The target is the tail terminator from Microbacterium.

Target sequence: MSARSDLAELIAPDAPDTWEIHAHPVNLLPFDDPQTTVAVVIEQRSMTAGNTSPDGNGMPIAVELMLWVVVDGSRGDDTPDVEDLLEDAAATMIRILEPLPTHVWDGAATRDAYDNQKPAYQFTIRASGALTLEESA

Starting minibinder sequence: SNEQEVLVLNVYNEIQQLAKLAKTPESKKKLERAMLANKLAMRAVMRVQKAEGFDPELNAAFDEAFDDLVSYYLDFKEAVEEQEAAEAQ

Structure prediction before any mutation:
Amino acid sequence: MSARSDLAELIAPDAPDTWEIHAHPVNLLPFDDPQTTVAVVIEQRSMTAGNTSPDGNGMPIAVELMLWVVVDGSRGDDTPDVEDLLEDAAATMIRILEPLPTHVWDGAATRDAYDNQKPAYQFTIRASGALTLEESA
Amino acid sequence: SNEQEVLVLNVYNEIQQLAKLAKTPESKKKLERAMLANKLAMRAVMRVQKAEGFDPELNAAFDEAFDDLVSYYLDFKEAVEEQEAAEAQ
């Protein structure tokens, strides 16, 4: 199970063509493609187990994902262009995430720097799934 | 709290097991409602967990969302069970 890859696949169809989506941490210095306006980075932060189902075939799992919407601040004016681009990107990500039934955004996009360097908004997402439990005895 | 998250996750798992059996438009409609209620309950969990310390308003919002989730889950479960009983004839 890769909750990161599943989320990336759910986002990609609705994401603008100028976005790059990474289902893992990446070094984004600098953006390689000059046509790329936004990088999306998905990291896993934690897993929480539920009770094993009565039939013993699965353990429900909740996974906390951190999703970053990142812009390359070096491609425009330092303040207004970068801020507008980032806010528009965050709004676009909100529209992509809100309809998802299995990946739940907590309702806060938090301004932060990705990798202490690039302007970003951080999203916290809870993804639910199951871990298959094999009989072994 | 982790306990609230586990409760919502357990209901999610029950919904997904039943979803494998939903065939009629009615059961699929109730599936959609149960999944929305589950999403809202999980969001309420996340907001409780993000708060610094105990927040009675956030915990009350979770309680209401979870009660709704249980109600929608049971409606969905009943629809699937009725569907299966009809097929067994």

All structures and outcomes here are computed predictions, with no binding measurements behind them.

The first variant, N10S/N13H, scores below the starting design. In the binder's first helix, Asn10 originally lies against target Asn51 and hydrogen-bonds to its backbone, while Asn13 rests on target Pro60. The variant cannot be placed reliably on the target. Serine may be too short to keep the hydrogen bond, but either mutation could be responsible. The starting design remains the incumbent.

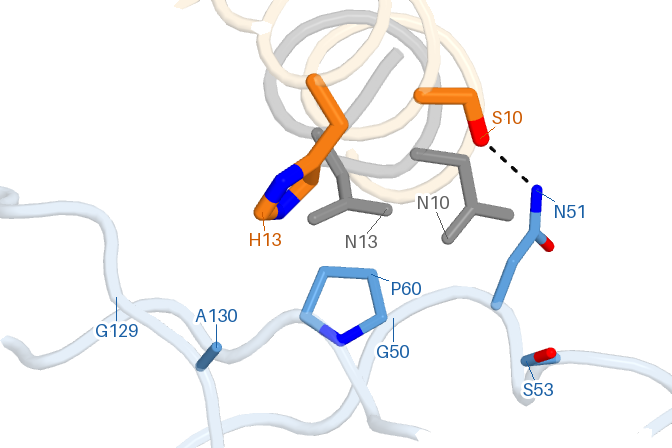
N10S/N13H, with old side chains in gray, new ones in orange, and target Gly50, Asn51, Ser53 and Pro60 among the residues in blue. Dashes in these pictures mark polar contacts in a single prediction; the text goes by what most predictions agree on, which may be fewer bonds.

L7A is predicted to be helpful and is carried forward. Neither leucine nor alanine at this position in the first helix keeps a contact with the target, so the contacts do not explain the gain.

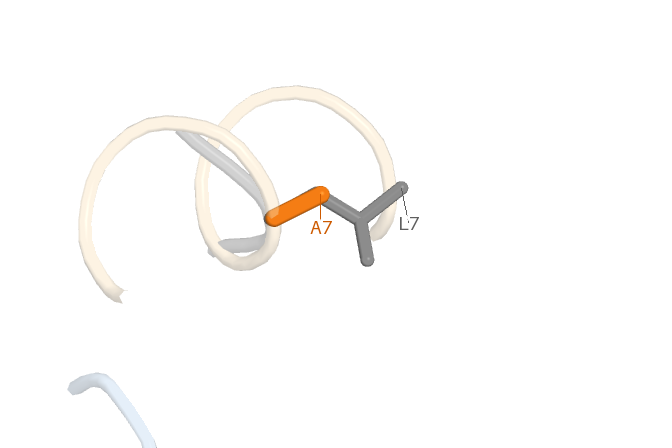
L7A, with no target residue near enough to be drawn.

N2Q is predicted to be harmless, scoring about level with the incumbent. Binder Asn2, at the start of the first helix, has no lasting partner, and the longer glutamine only grazes target Thr48. Asn2 stays.

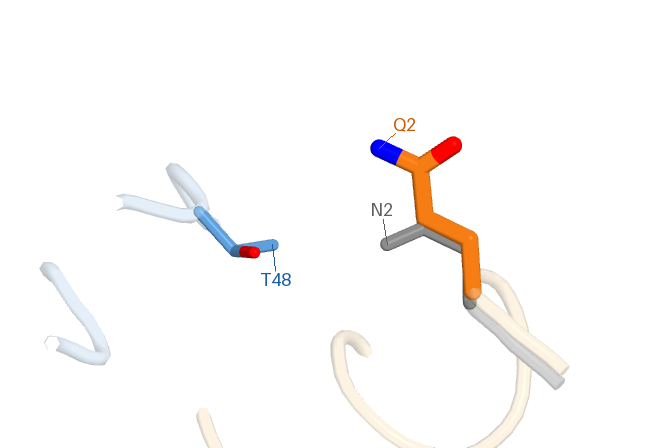
N2Q beside target Thr48.

Y12F/L31F scores above the incumbent and replaces it. Binder Tyr12 lies against target Thr102 and Ser128 and hydrogen-bonds to the Ser128 backbone. Phenylalanine gives up that bond, keeps both neighbors and adds target Gly129, suggesting that the ring matters more than its hydroxyl. Binder position 31, in the second helix, has no stable target contact before or after, though an indirect contribution cannot be excluded.

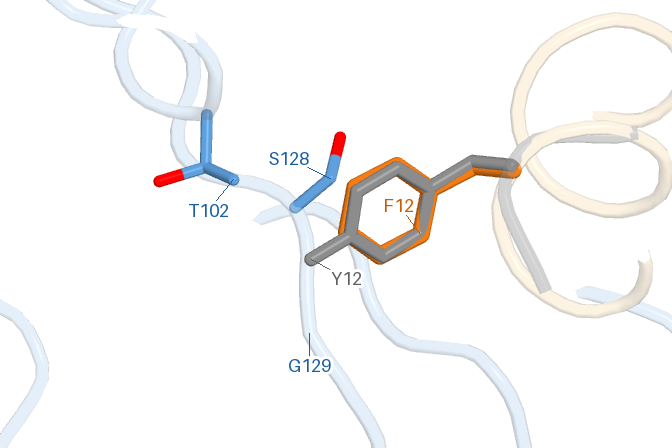
Y12F with target Thr102, Ser128 and Gly129.

K39G/K50M is a large predicted loss. In the binder's second helix, Lys39 hydrogen-bonds to the backbone of target Glu98 and Leu100 and leans on Val104, while binder Lys50 forms a salt bridge with target Asp106. The variant has no dependable binding arrangement. Neither replacement supplies a charged amino group, and glycine may also loosen the helix.

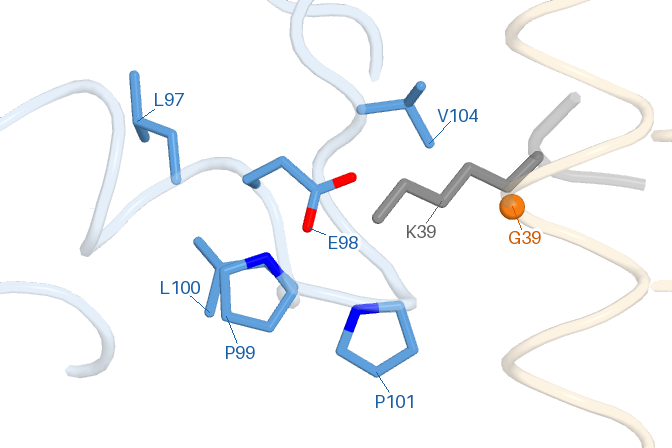
K39G near target Glu98, Leu100, Pro101 and Val104.

M46T/Q49W is expected to hurt badly. Binder Met46, in the second helix, spreads across target strand residues Val104, Asp106, Thr124, Ile125 and Arg126, and binder Gln49 hydrogen-bonds to that same arginine. Where the variant sits is uncertain. Threonine probably cannot cover methionine's patch, and a bulky tryptophan may fit poorly beside the arginine.

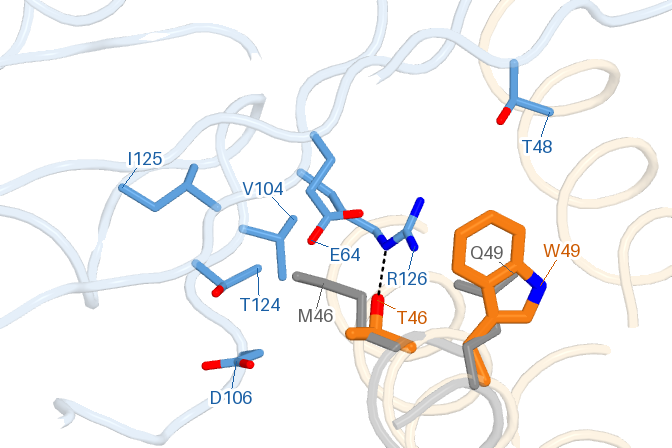
M46T/Q49W facing target Val104, Asp106, Thr124, Ile125 and Arg126.

V6L/K39N scores far below the incumbent. Binder Val6 only skims the target from Thr48 to Asn51, whereas binder Lys39 has its backbone hydrogen bonds to target Glu98 and Leu100. No reliable complex emerges. Asparagine can donate hydrogen bonds but lacks lysine's reach and charge, a plausible cause that cannot be separated from the larger side chain at position 6.

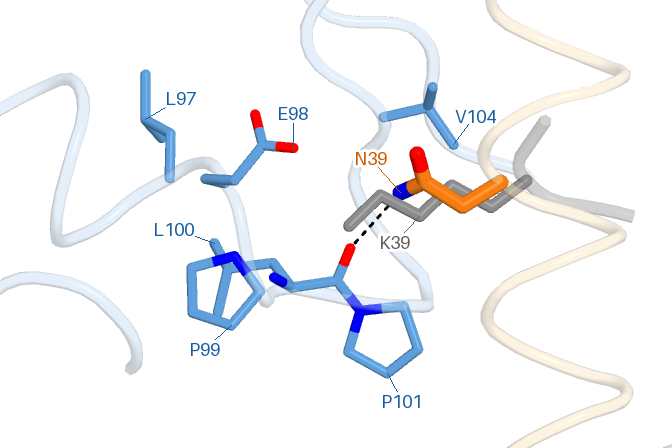
K39N alongside target Glu98, Pro99, Leu100 and Val104.

For V6K/F12L, the prediction is a large loss. Binder Lys6 only brushes target Asn51, and Leu12 keeps target Ser128 but loses Thr102 and Gly129. Elsewhere on the helix, binder Glu5 no longer nestles against target Thr48 and Arg126, and binder Leu9 leaves target Pro60. Together the mutations appear to unsettle the first helix, perhaps because leucine cannot replace the flat face of a ring.

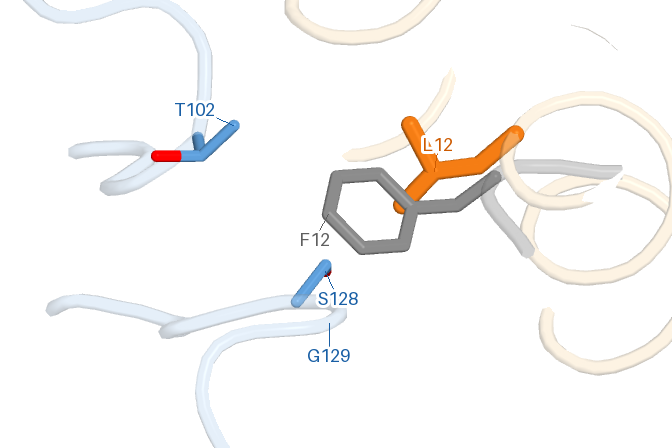
F12L with target Thr102, Ser128 and Gly129.

N10D/Q16E is predicted to be harmful. Binder Asp10 keeps the hydrogen bond to the target Asn51 backbone and also lies against that residue, while binder position 16 has no steady partner in either form. Binder Leu9 gains target Gly50, and binder Gln17 loses target Asn57. These small shifts do not clearly explain the loss, although added negative charge may be unfavorable against an already acidic target.

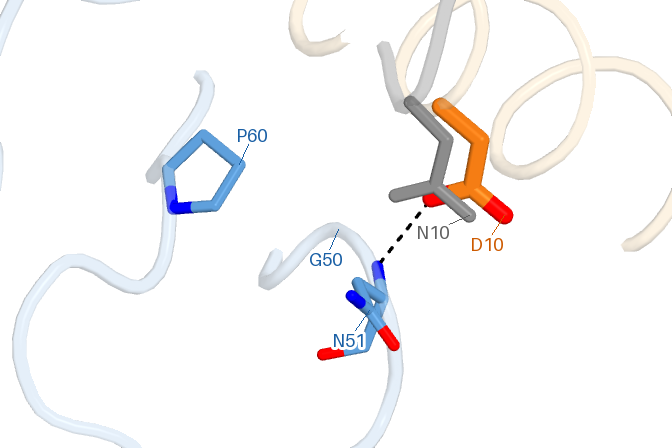
N10D near target Gly50, Asn51 and Pro60.

R47H/N59E leaves the prediction essentially unchanged and is not kept. Histidine at binder position 47 makes the hydrogen bond to the target Asp106 backbone just as arginine does, so that bond seems not to need arginine specifically. Binder position 59, in the third helix, has no persistent target contact either way.

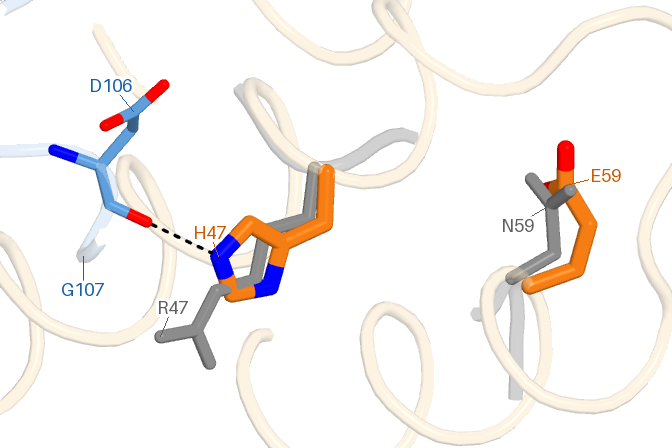
R47H/N59E, with target Asp106 and Gly107.

E5K/N13I is expected to hurt severely. Binder Glu5 sits against target Thr48 and Arg126 and forms a salt bridge with the arginine, while binder Asn13 meets target Pro60. The variant finds no convincing position. Lysine would put like charges together where there was a salt bridge, a likely cause, though the isoleucine is not tested alone.

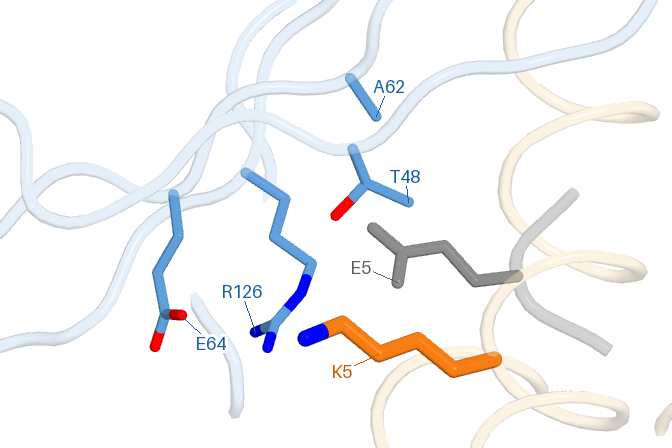
E5K among target Thr48, Ala62, Glu64 and Arg126.

K39Q/R43N scores far below the incumbent. Binder Arg43 forms a salt bridge with target Glu98, hydrogen-bonds to the Trp105 backbone and touches Asp106. One helical turn away, binder Lys39 holds the backbone of target Glu98 and Leu100. With both replaced by shorter, neutral amides, the docking becomes uncertain, which suggests that this acidic region suits long, positively charged donors.

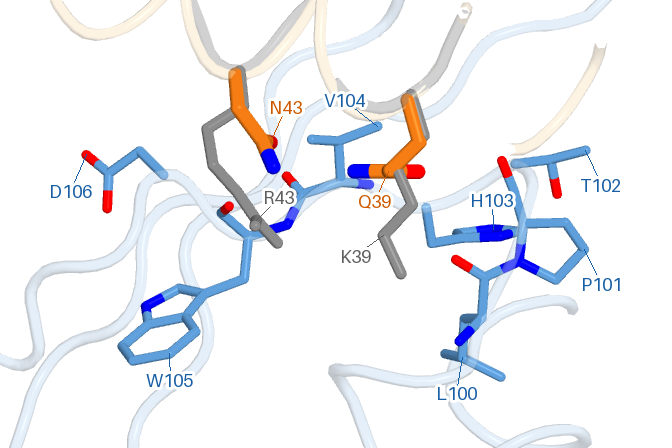
K39Q/R43N overlaid on the incumbent's pose, with target residues Leu100 through Asp106.

M46Q/K50H is predicted to be very harmful. It replaces the binder's broadly contacting Met46 and the lysine paired with target Asp106, and leaves no trustworthy model of the new contacts. Glutamine is close to methionine in length but polar, and histidine is shorter than lysine and mostly uncharged. Either difference could account for the loss.

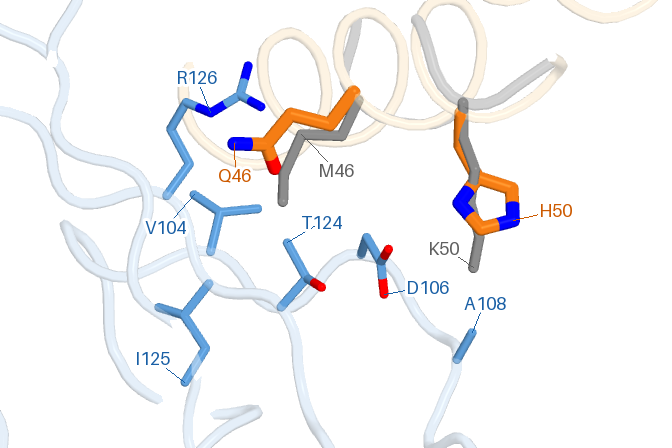
M46Q/K50H overlaid on the incumbent's pose, near target Val104, Asp106, Thr124 and Arg126.

Q17H/M46V brings a large predicted loss. Binder Val46 retains target Asp106 and Arg126 but not Val104, Thr124 or Ile125, and binder His17 has only a faint version of glutamine's contact with target Asn57. Neighbors shift too: binder Lys39 trades target Val104 for Pro101, while binder Arg43 gains Val104 but loses its bond to the Trp105 backbone. A short, branched side chain seems unable to fill methionine's place, though His17 may contribute.

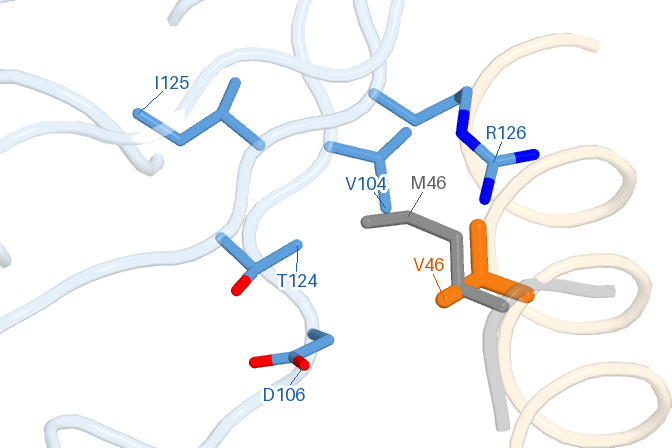
M46V opposite target Val104, Asp106, Thr124, Ile125 and Arg126.

L9M/R47H scores far below the incumbent. Binder Met9 meets target Pro60, Ile61 and Ala62 as leucine does, and His47 keeps the bond to the target Asp106 backbone. However, binder Asn10 loses its hydrogen bond to target Asn51, and binder Gln17 loses target Asn57. Since R47H appears harmless alongside N59E, suspicion falls on methionine, whose different shape may shift the first helix.

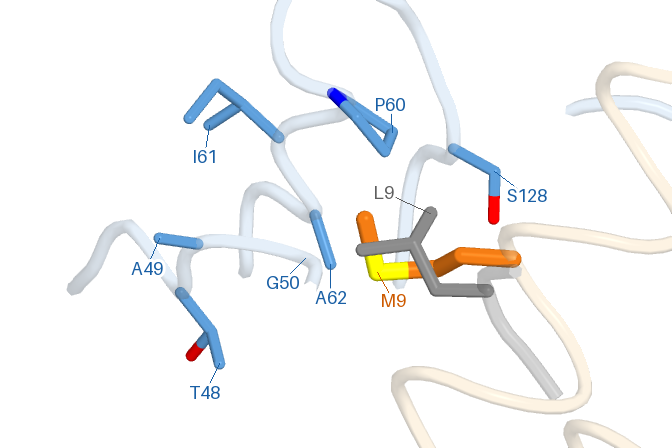
L9M with target Gly50, Pro60, Ile61 and Ala62.

N13Y/Q49E is a predicted gain and becomes the incumbent. Where binder Asn13 reaches only target Pro60, tyrosine also covers Ser53, Gly58, Met59 and Ala130. At binder position 49, glutamate turns a hydrogen bond with target Arg126 into a salt bridge. Binder Gln17 loses target Asn57, apparently an affordable cost. The broader ring, the charge pairing or both may supply the gain.

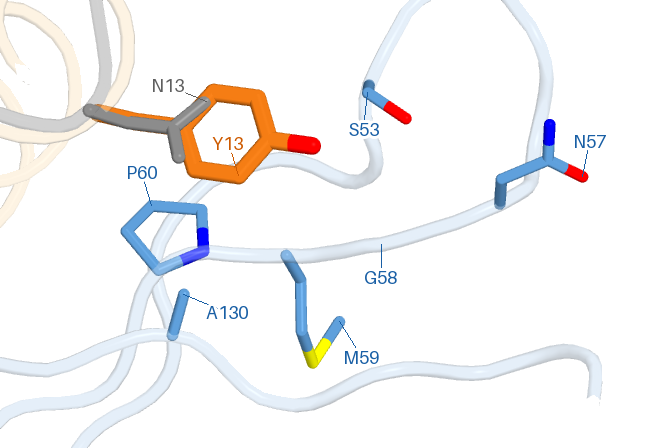
N13Y among target Ser53, Gly58, Met59, Pro60 and Ala130.

N10L is expected to hurt. Binder Asn10 rests against target Asn51 and bonds to its backbone, whereas leucine's side chain cannot hydrogen-bond and only grazes target Pro60. Binder Val6 gains target Gly50, but binder Tyr13 loses target Met59. Losing the polar attachment to the Asn51 loop probably contributes, and Asn10 stays.

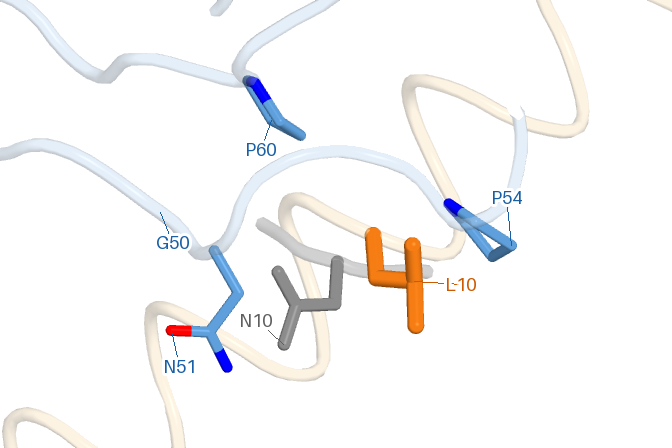
N10L beside target Gly50, Asn51, Pro54 and Pro60.

The best design overall carries L7A/Y12F/N13Y/L31F/Q49E. It scores far above the starting design, and its interface is predicted with confidence.

Final sequence: SNEQEVAVLNVFYEIQQLAKLAKTPESKKKFERAMLANKLAMRAVMRVEKAEGFDPELNAAFDEAFDDLVSYYLDFKEAVEEQEAAEAQ

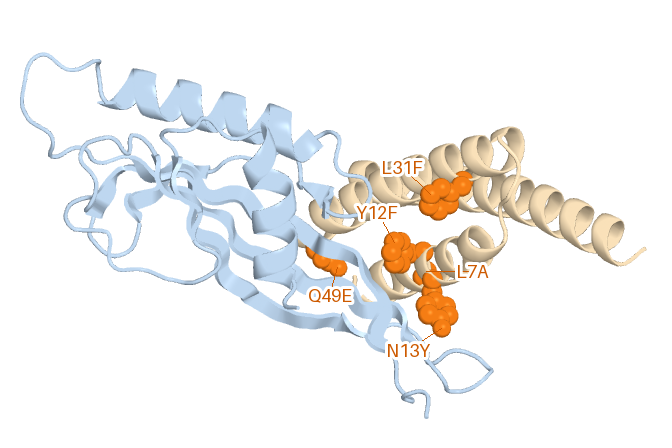
The final complex, with the target in pale blue, the binder in pale orange and the side chains changed from the start as orange spheres.

Against this target, the predictions favor an interface carried by two binder helices. On the first, they favor a negative Glu5 for target Arg126, a nonpolar Leu9 against target Pro60, Ile61 and Ala62, and a neutral amide, Asn10, for the target Asn51 backbone. Aromatic rings suit the next turn, with Phe12 over target Thr102, Ser128 and Gly129, and Tyr13 across the patch around target Pro60.

On the second helix, they favor the long, flexible, nonpolar Met46, surrounded by charged side chains: Lys39 for the backbone of target Glu98 and Leu100, Arg43 for target Glu98, Glu49 for target Arg126 and Lys50 for target Asp106. Binder position 47 appears to accept either arginine or histidine as a hydrogen-bond partner. Alanine is preferred to leucine at binder position 7, although it makes no steady contact.

The predictions argue against reversing the charge at binder position 5, removing positive charge from 39, 43 or 50, or putting a short or polar residue at 46. They also disfavor methionine at 9 and leucine at 10 or 12. Apart from leucine at 10, these cautions rest on paired mutations, so the share of each position is inferred.